A binding site that mixes grease with charge asks two things of a binder at once. On this target, a small patch of nonpolar side chains lies among lysines and arginines, with a few acidic residues close by. A binder has to cover the patch with something that likes to be buried, and also meet the positive charges around it without pressing its own charges against like ones. The target is an anticodon-binding domain-containing protein from Archaea, and the sequence used here may be only one domain of it. The binder is a minibinder of 84 residues, built mostly from three helices. Everything below, from the structures to the gains, losses and ties, was computed, and none of it was measured in a laboratory.

The target sequence: MHSSMGSIERWIYAALEAAAKSQKAGKVPSLPLWLSPTQVRLVPVNKRHLKFCLKLSDSLEKANVRVDVDDRSETVAKRVREAEREWVPYIIVIGDKEVKTKKLPARARGVKKLKTLTMEGLVAEIKRKTKEMPYRPPALPRLLSMRPIFVGS

The starting design: SNMDIDEMSKEELIAFLQRSIDGLKGMKEEEYAPEYARILEDAKGEVERQILSPEELDDHRFAVRFLINRIAQDLAEAAAEAAQ

Backbone model:
């Protein structure tokens, strides 16, 4: 039996050390969550994850969460960069693990660590942060591939 | 390495990504490691081809930190489950 448990732990430590020391988390510009045109952006790793993203986005929309899905044929890294440039409050990459477990590692803007939430937990967090504020549904199509192409998008 | 991703130059980020990719490829037993390596290979290629300004470099640093944190969390959970 080949064991990689020690090498996994060393990789994790090295990776977290390199990512450590948030110096800018409290100063990252953002819109208030209730004003953000998109509150949650789902990024399917590839096309096989799109069905799960659509199902999840339907559930989030029914709970009055503004959600979209970046289904464009761009790399994961590029779609994550573009979501950050748009100041999207919650970015969630959906791969095989998320489809299997239904656990969502969500990046909240201004926070460096991912927080793993269920769909219900994510809804509860957003509701708590937007309580008493008006809700408006999104003005643009849910799928980014169906949105008009503008310079810089 | 004791360097923060937010302080890495383009060349340092490329080297860090390559080391991360090599480490993942050594974890053949982990179900998700091949896809994680491919995602980081794509990110490395984009850093190699595109960065000309400090702002563009910061965008790539963000994406790398995001991906590294996500991968580290997934691997840590897998390791914890194997220890049960």
């Amino acid at each position: 039996m080949h064991s990689s448990m020690g090498s996994i732990e060393r990789w994790i430590y090295a990776a977290l050390e390199a990512a450590a020391k948030s110096q800018k988390a409290g100063k990252v510009p953002s819109l208030p969550l209730w004003l953000s045109p998109t509150q949650v952006r789902l990024v399917p790793v590839n096309k096989r994850h799109l069905k799960f993203c659509l199902k999840l986005s339907d559930s989030l929309e029914k709970a009055n969460v503004r959600v979209d899905v970046d289904d464009r044929s761009e790399t994961v890294a590029k779609r994550v960069r573009e979501a950050e440039r748009e100041w999207v409050p919650y970015i969630i990459v959906i791969g095989d693990k998320e489809v299997k477990t239904k656990k969502l590692p969500a990046r909240a803007r201004g926070v460096k660590k991912l927080k793993t939430l269920t769909m219900e937990g994510l809804v509860a967090e957003i509701k708590r942060k937007t309580k008493e504020m008006p809700y408006r549904p999104p003005a643009l199509p849910r799928l980014l591939s169906m949105r008009p192409i503008f310079v810089g998008s | 390495s004791n360097m923060d991703i937010d302080e890495m130059s383009k060349e340092e980020l490329i080297a860090f990504l390559q080391r991360s990719i090599d480490g993942l490829k050594g974890m053949k037993e982990e179900e998700y490691a091949p896809e994680y390596a491919r995602i980081l290979e794509d990110a490395k290629g984009e850093v190699e081809r595109q960065i000309l300004s400090p702002e563009e470099l910061d965008d790539h640093r963000f994406a790398v930190r995001f991906l590294i944190n996500r991968i580290a969390q997934d691997l840590a959970e897998a390791a914890a489950e194997a220890a049960q």

Helices 2 and 3 of the binder did most of the work at the start. Phe62 and Phe66 covered the target's nonpolar patch, which includes Val80, Ile91 and Val93, while acidic residues such as Glu46, Asp59 and Glu77 faced its arginines and lysines. Each replacement below was made on the working design, meaning the best one found up to that point.

The first design carried Glu29Val/Asp59Asn/Asp74Ala. In the starting design, Glu29, in a loop, hydrogen-bonded to the target's Ser4. Asp59, on helix 3, formed a salt bridge with Arg85 and lay against Arg81. Asp74, farther along that helix, paired with Lys97 but also sat close to the like charge of Glu98. The triple replacement scored far below the starting design, which remained the working design. The model could not place the variant reliably, so there were no new contacts to read. All three changes removed a negative charge, two of them opposite basic residues, which may be why it suffered; the shares of the three can't be separated.

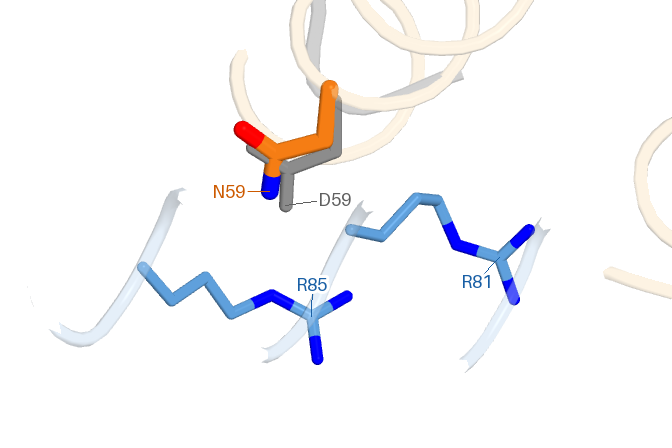
Asp59Asn near the target's Arg81 and Arg85, with the old side chain in gray, the new one in orange and the target's residues in blue; the variant is laid onto the earlier design's pose. Dashes in these pictures mark polar contacts in a single prediction; a bond that most other predictions lack is treated as absent in the text.

Next came Gly23Met, on helix 1, where the glycine only came near the target's Trp11. This design ranked far higher than the starting one and became the working design, so Met23 was carried forward. The methionine itself made no lasting contact with the target. Elsewhere, Glu35 now lay against Gly95 and Glu77 gained a hydrogen bond to Thr116, while Phe62 lost Arg107, Phe66 lost Val93 and Gln73 lost its hydrogen bond to Thr116. That mixed exchange doesn't explain so large a gain.

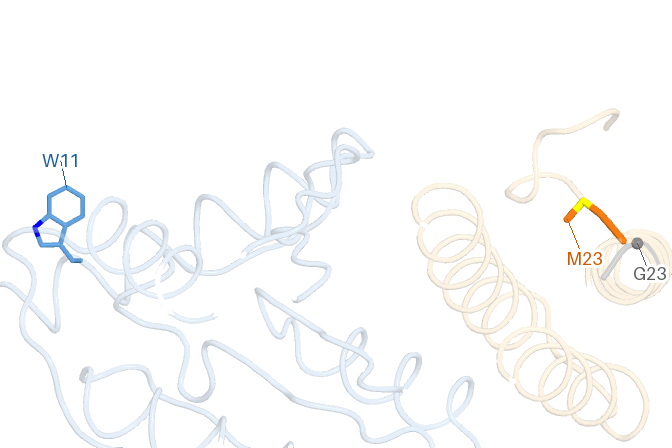
Gly23Met on helix 1 of the binder, with the target's Trp11.

Ser20Asn followed, also on helix 1. In the working design Ser20 had no settled contact with the target. The replacement scored below the working design and was dropped. Asn20 touched nothing steadily either, and two contacts elsewhere even returned: Phe66 against Val93, and Gln73 hydrogen-bonded to Thr116. The contacts give no reason for the drop.

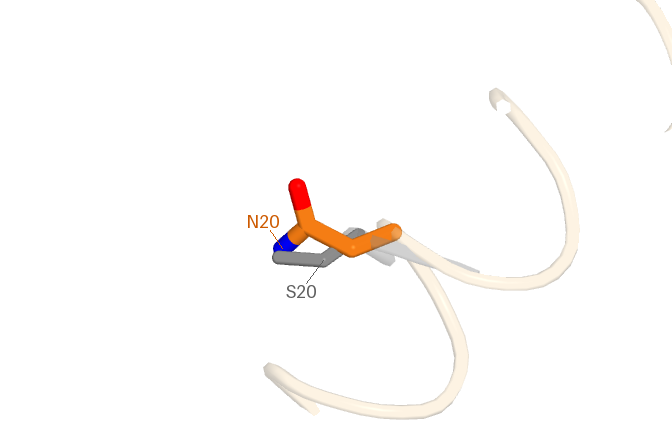
Ser20Asn on helix 1 of the binder, with no target residue close enough to be drawn.

Met3Lys changed a residue in the loop at the start of the chain, where Met3 had no steady partner on the target. It underperformed the working design in silico and was not kept. Lys3 came only into the neighborhood of Ala18, a small nonpolar residue that offers a positive charge nothing to pair with. Beyond that, the contacts don't account for the result.

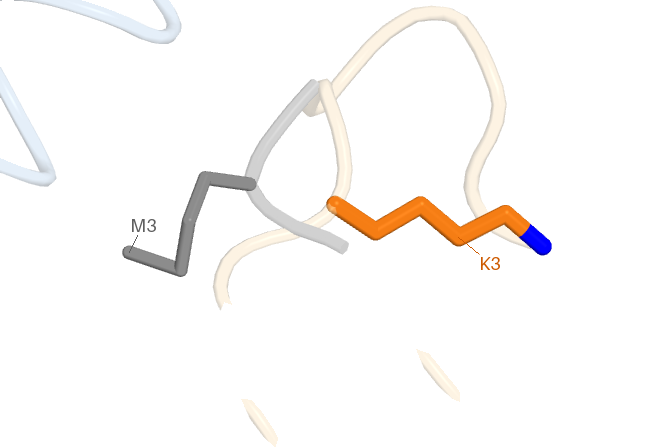
Met3Lys in the binder's first loop, with the old binder laid onto the new pose and no target residue close enough to be drawn.

Asp59Glu/His60Trp/Phe62Ile altered three near neighbors on helix 3. Asp59 held Arg85 in a salt bridge and lay against Arg81, His60 also rested on Arg81, and Phe62 covered Val80 and Glu84. The combination ranked far lower than the working design, which stood. No trustworthy pose came out of the prediction. Glutamate keeps the charge of aspartate, so loss of charge at position 59 can't be the cause; changed side-chain size across the three positions is a likelier one, with no way to say which mattered most.

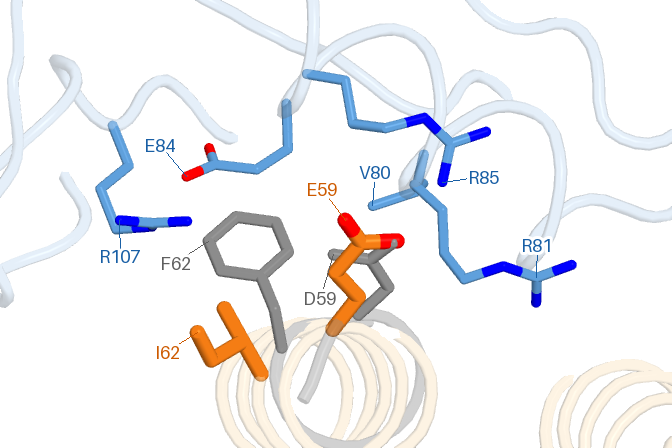
Asp59Glu and Phe62Ile near the target's Val80, Arg81, Glu84, Arg85 and Arg107, with the variant laid onto the earlier design's pose.

Ser20Asn returned in Ser20Asn/Arg70Tyr/Asp74Ser. Ser20 still had no steady contact. On helix 3, Arg70 formed a salt bridge with Glu98 and lay against Pro105, and Asp74 paired with Lys97 while sitting near the like charge of Glu98. This design outperformed the working design in silico and replaced it, so Asn20, Tyr70 and Ser74 all went forward. Tyr70 now covered Val93, Pro105 and Leu114 and still hydrogen-bonded to Glu98. Ser74 hydrogen-bonded to Lys97 through both its side chain and its backbone. An aromatic ring that spreads over nonpolar neighbors and keeps a polar group for Glu98 probably helped, though the three changes weren't tested apart here. Asn20 had scored lower when tried alone, which makes it the least likely source of the gain.

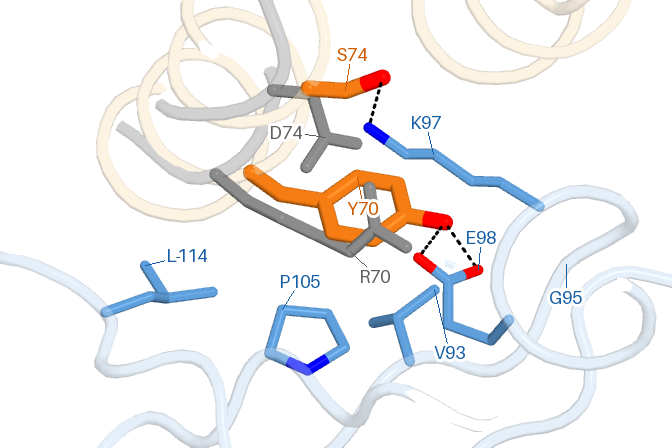
Arg70Tyr and Asp74Ser near the target's Val93, Gly95, Lys97, Glu98, Pro105 and Leu114.

Met3Lys/Met23Gly/Ile51Pro touched three positions with no steady target contact: Met3 and Ile51 in loops, and Met23 on helix 1. It scored level with the working design, which was kept. The new side chains were as far from steady contact as the old ones. Restoring Gly23 therefore brought no visible penalty in this company, though its partners could have masked one.

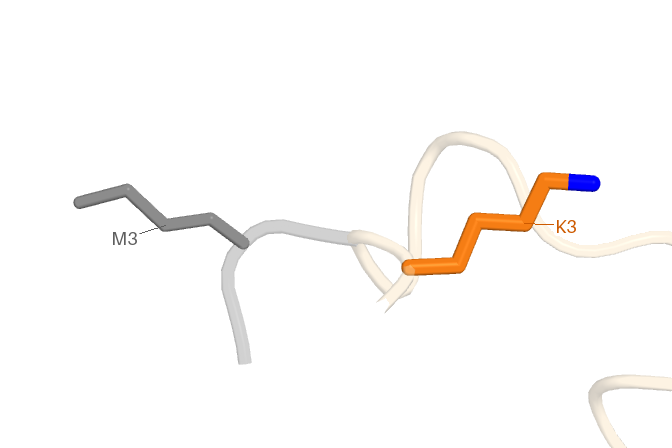
Met3Lys in the binder's first loop, with the old binder laid onto the new pose and no target residue close enough to be drawn.

Asp42Asn/Phe62Val/Ala63Leu came next. Asp42, on helix 2, lay against Thr75. Phe62 covered Val80 and Glu84, and its neighbor Ala63 sat on Ala77 and Arg81. The design ranked far below the working one and was set aside. Asn42 stayed on Thr75, Val62 kept Glu84 but lost Val80, and Leu63 exchanged Arg81 for Val80. Glu46 also lost its contacts with Thr75, and Glu35 its hydrogen bond to His49, while Glu77 now lay against Thr116. The shorter valine probably covered less of the nonpolar surface, but the other two changes may share the blame.

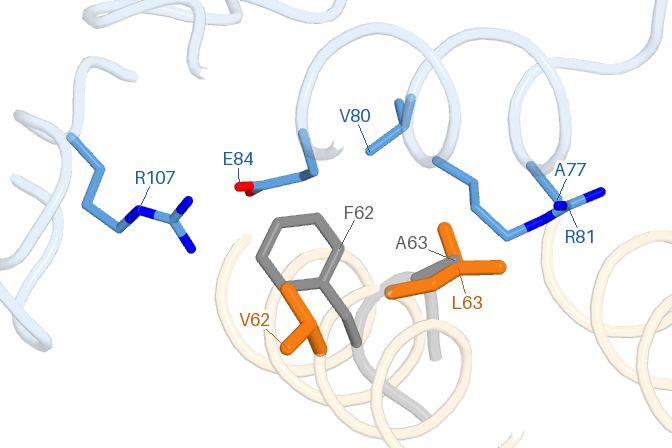
Phe62Val and Ala63Leu near the target's Ala77, Val80, Arg81, Glu84 and Arg107.

Glu46Met was a single replacement on helix 2. Glu46 formed a salt bridge with Arg81 and hydrogen-bonded to Thr75. With methionine there, the design scored far below the working design and was dropped. Its pose could not be trusted. Methionine is of similar size but carries no charge, so the lost pairing with Arg81 is the likely reason.

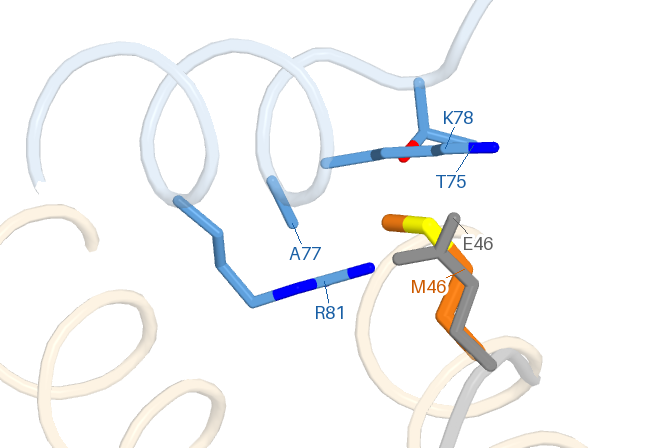
Glu46Met near the target's Thr75, Ala77, Lys78 and Arg81, with the variant laid onto the earlier design's pose.

Tyr32Phe/Ala63Val/Glu77His spanned two helices. Tyr32, on helix 2, lay against Asp96 and Lys97; Ala63 sat on Ala77 and Arg81; and Glu77, late in helix 3, formed a salt bridge with Lys97 and a hydrogen bond to Thr116. The triple replacement underperformed the working design by a wide margin in silico, and nothing was carried over. The model offered no dependable arrangement. Histidine lacks glutamate's negative charge, a plausible cost beside Lys97, yet the set doesn't show which change did the damage.

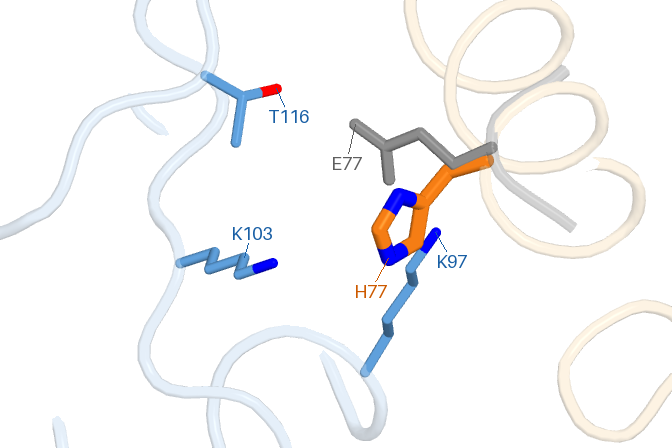
Glu77His near the target's Lys97, Lys103 and Thr116, with the variant laid onto the earlier design's pose.

Phe66Gln went to the middle of helix 3, where Phe66 covered Val80, Ile91, Val93 and Arg107. The result ranked far lower than the working design, which stayed in place. Gln66 kept Val80 and gained a hydrogen bond to Arg107, and His60 gained one to Arg81. Contact with Ile91 and Val93 was gone, and nearby Phe62 lost Val80, Asn69 its hydrogen bond to the backbone of Lys112, and Tyr70 its contact with Leu114. A polar amide is a poor substitute for an aromatic ring on nonpolar neighbors, and one new hydrogen bond evidently didn't make up for that in the prediction.

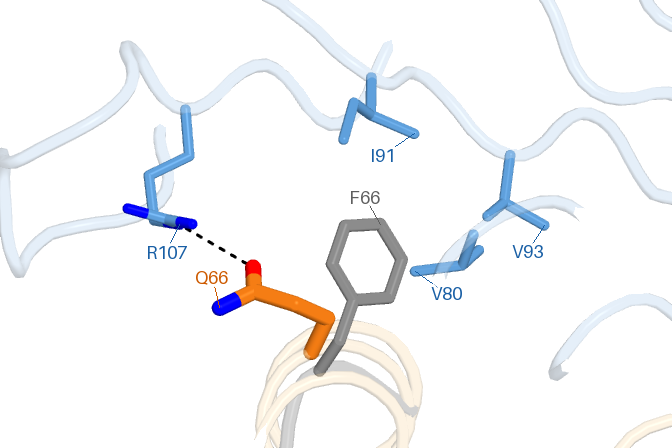
Phe66Gln near the target's Val80, Ile91, Val93 and Arg107.

Asp42Leu tested position 42 by itself. Asp42 lay against Thr75 from helix 2. The leucine design scored far below the working design and went no further. It had no reliable pose. Leucine puts a nonpolar side chain where a charged one had faced a polar threonine, which may explain the loss.

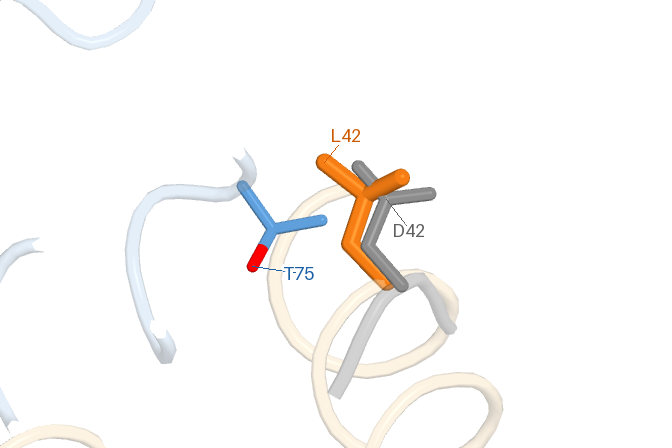
Asp42Leu near the target's Thr75, with the variant laid onto the earlier design's pose.

Phe62Val, seen earlier in a group, was now made alone. Phe62 still covered Val80 and Glu84. The design ranked far below the working one, and Phe62 stayed. Val62 again reached Glu84 and not Val80; His60 gained a hydrogen bond to Arg81, and Glu35 lost its own to His49. Valine is smaller than phenylalanine and has no ring, so reduced nonpolar cover is the probable reason.

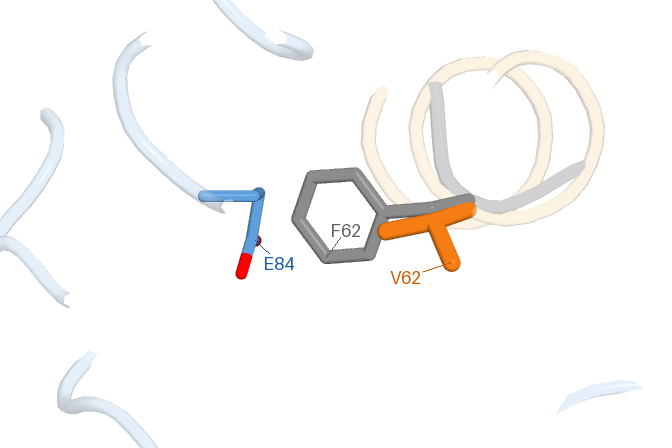
Phe62Val near the target's Glu84, with the old binder laid onto the new pose.

Glu77Ser likewise isolated position 77, where Glu77 paired with Lys97 and hydrogen-bonded to Thr116. The serine version fell far behind the working design in silico and was discarded. The prediction did not settle on a usable pose. Serine is polar but shorter and uncharged, so it could not have kept the salt bridge with Lys97.

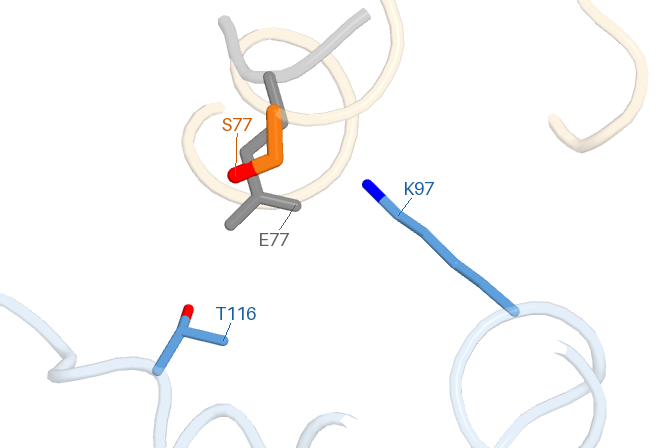
Glu77Ser near the target's Lys97 and Thr116, with the variant laid onto the earlier design's pose.

Asn20Ser/Ser53Asn/Ser74Arg combined two residues without steady contacts, Asn20 on helix 1 and Ser53 in a loop, with Ser74, which hydrogen-bonded to Lys97. The design scored far below the working design, so all three original residues were retained. Again no pose could be relied on. Arginine would bring a positive charge toward the positive Lys97, the most plausible trouble in the set, though not an isolated one.

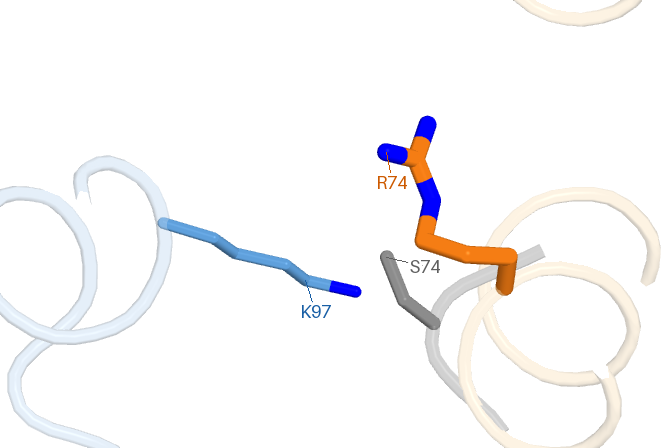
Ser74Arg near the target's Lys97, with the variant laid onto the earlier design's pose.

Glu35Asp/Ala43Arg/Glu77Ile followed. Glu35, on helix 2, was busy: a salt bridge with Arg48, hydrogen bonds to His49 and to the backbone of Asp96, and contact with Val45 and Gly95, despite the like charge of Asp96 close by. Ala43 only approached Ala77, and Glu77 held Lys97 and Thr116. The trio ranked far lower than the working design and was rejected. No credible pose emerged. Isoleucine removed the charge facing Lys97, a likely contributor; the effects of the shorter Asp35 and the bulky, charged Arg43 remain unresolved.

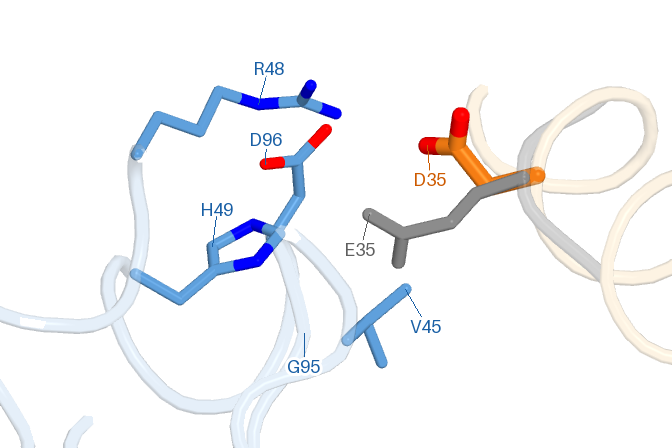
Glu35Asp near the target's Val45, Arg48, His49, Gly95 and Asp96, with the variant laid onto the earlier design's pose.

Met23Gly/Tyr70Arg/Ser74Asp put back three residues of the starting design. Met23 had no steady contact, Tyr70 covered Val93, Pro105 and Leu114 and hydrogen-bonded to Glu98, and Ser74 hydrogen-bonded to Lys97. The design scored far below the working design, which kept its own three residues. Arg70 recovered the salt bridge with Glu98 and hydrogen-bonded to the backbone of Val93, but no longer lay against Val93. Asp74 regained its salt bridge with Lys97, along with the nearby like charge of Glu98. Glu35, Gln73 and Glu77 each lost a contact too. Less nonpolar cover at position 70 and the acidic pair at 74 are both reasonable suspects.

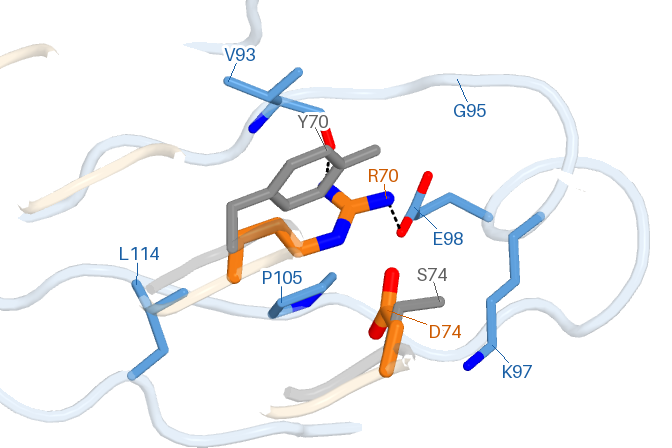
Tyr70Arg and Ser74Asp near the target's Val93, Gly95, Lys97, Glu98, Pro105 and Leu114.

Phe62Arg put a long, charged side chain where Phe62 had covered Val80 and Glu84. It underperformed the working design heavily in silico, and Phe62 remained. The whole binder moved in the predicted pose: Arg62 ended up loosely near Val28, Ala63 came off Ala77, and Glu35 lost both His49 and Gly95. A positive charge suits the nonpolar Val80 poorly, which may be what drove the shift.

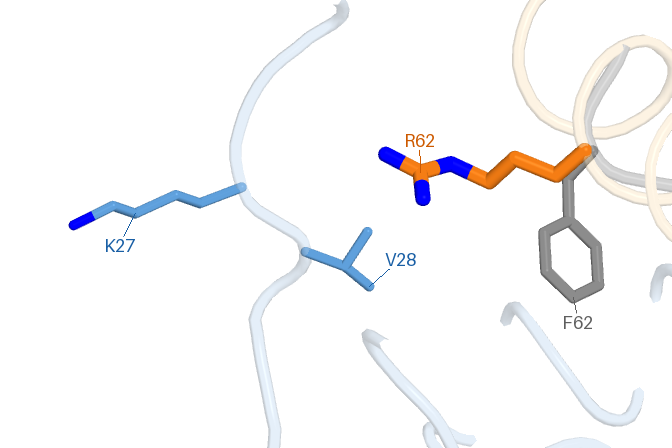
Phe62Arg near the target's Lys27 and Val28, with the old binder laid onto the new pose.

Tyr32Asp was a single replacement on helix 2, where Tyr32 lay against Asp96 and Lys97. It ranked on a par with the working design, so Tyr32 was kept. Asp32 lost that packing and sat close to the like charge of Asp96, and Glu35 lost its hydrogen bond to His49. The contacts alone would have suggested a penalty, and they don't explain its absence.

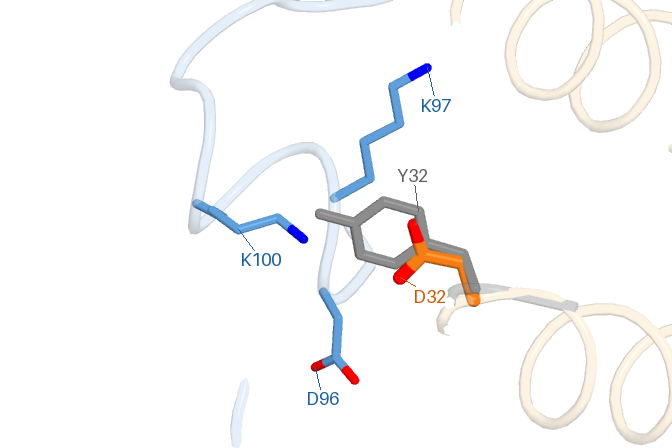
Tyr32Asp near the target's Asp96, Lys97 and Lys100.

The best design overall was therefore the one with Ser20Asn, Gly23Met, Arg70Tyr and Asp74Ser, predicted to be far better than the start.

The final design: SNMDIDEMSKEELIAFLQRNIDMLKGMKEEEYAPEYARILEDAKGEVERQILSPEELDDHRFAVRFLINYIAQSLAEAAAEAAQ

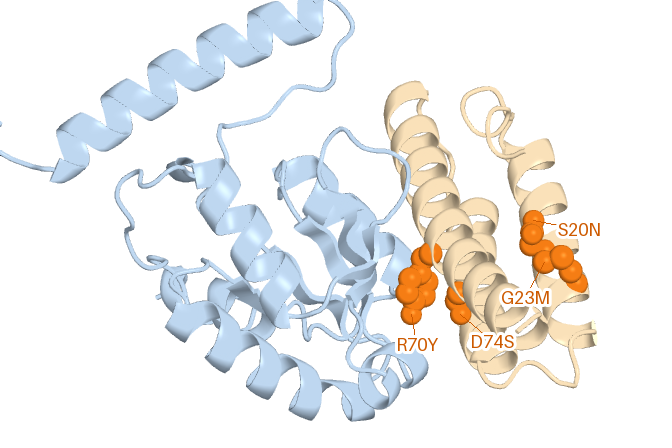
The whole final complex, with the target in pale blue, the binder in pale orange and the side chains that differ from the start shown as orange spheres.

What the predictions favored for this target was a nonpolar center on helix 3 with acidic residues around it. Phe66 and Phe62 formed that center over Val80, Ile91 and Val93. Position 66 did poorly with a polar glutamine, and position 62 with valine or arginine, each tried alone; isoleucine at 62 also failed, but only in company. Tyr70 extended the cover to Pro105 and Leu114 while still reaching Glu98, and it looked better than arginine there, though always alongside other changes.

Around the center, the predictions favored keeping negative charge toward the target's basic residues: Glu46 toward Arg81 and Glu77 toward Lys97, both supported by single replacements. Asp59 toward Arg81 and Arg85, and Glu35 toward Arg48, fit the same pattern, but they were changed only in groups, and even charge-preserving swaps there came with large losses. Asp42 beside Thr75 did not tolerate leucine. Next to Lys97, a small polar serine at position 74 seemed to suit better than aspartate or arginine, again without an isolated test. Ala63 was best left small as far as the grouped evidence goes.

Position 32 was forgiving, at least of aspartate. Met23 was part of the best design for reasons the contacts don't show, and its benefit may depend on the residues around it. The main things to avoid, on these predictions, are trimming or charging the aromatic center, neutralizing the acids that face Arg81 and Lys97, and bringing positive charge up to Lys97.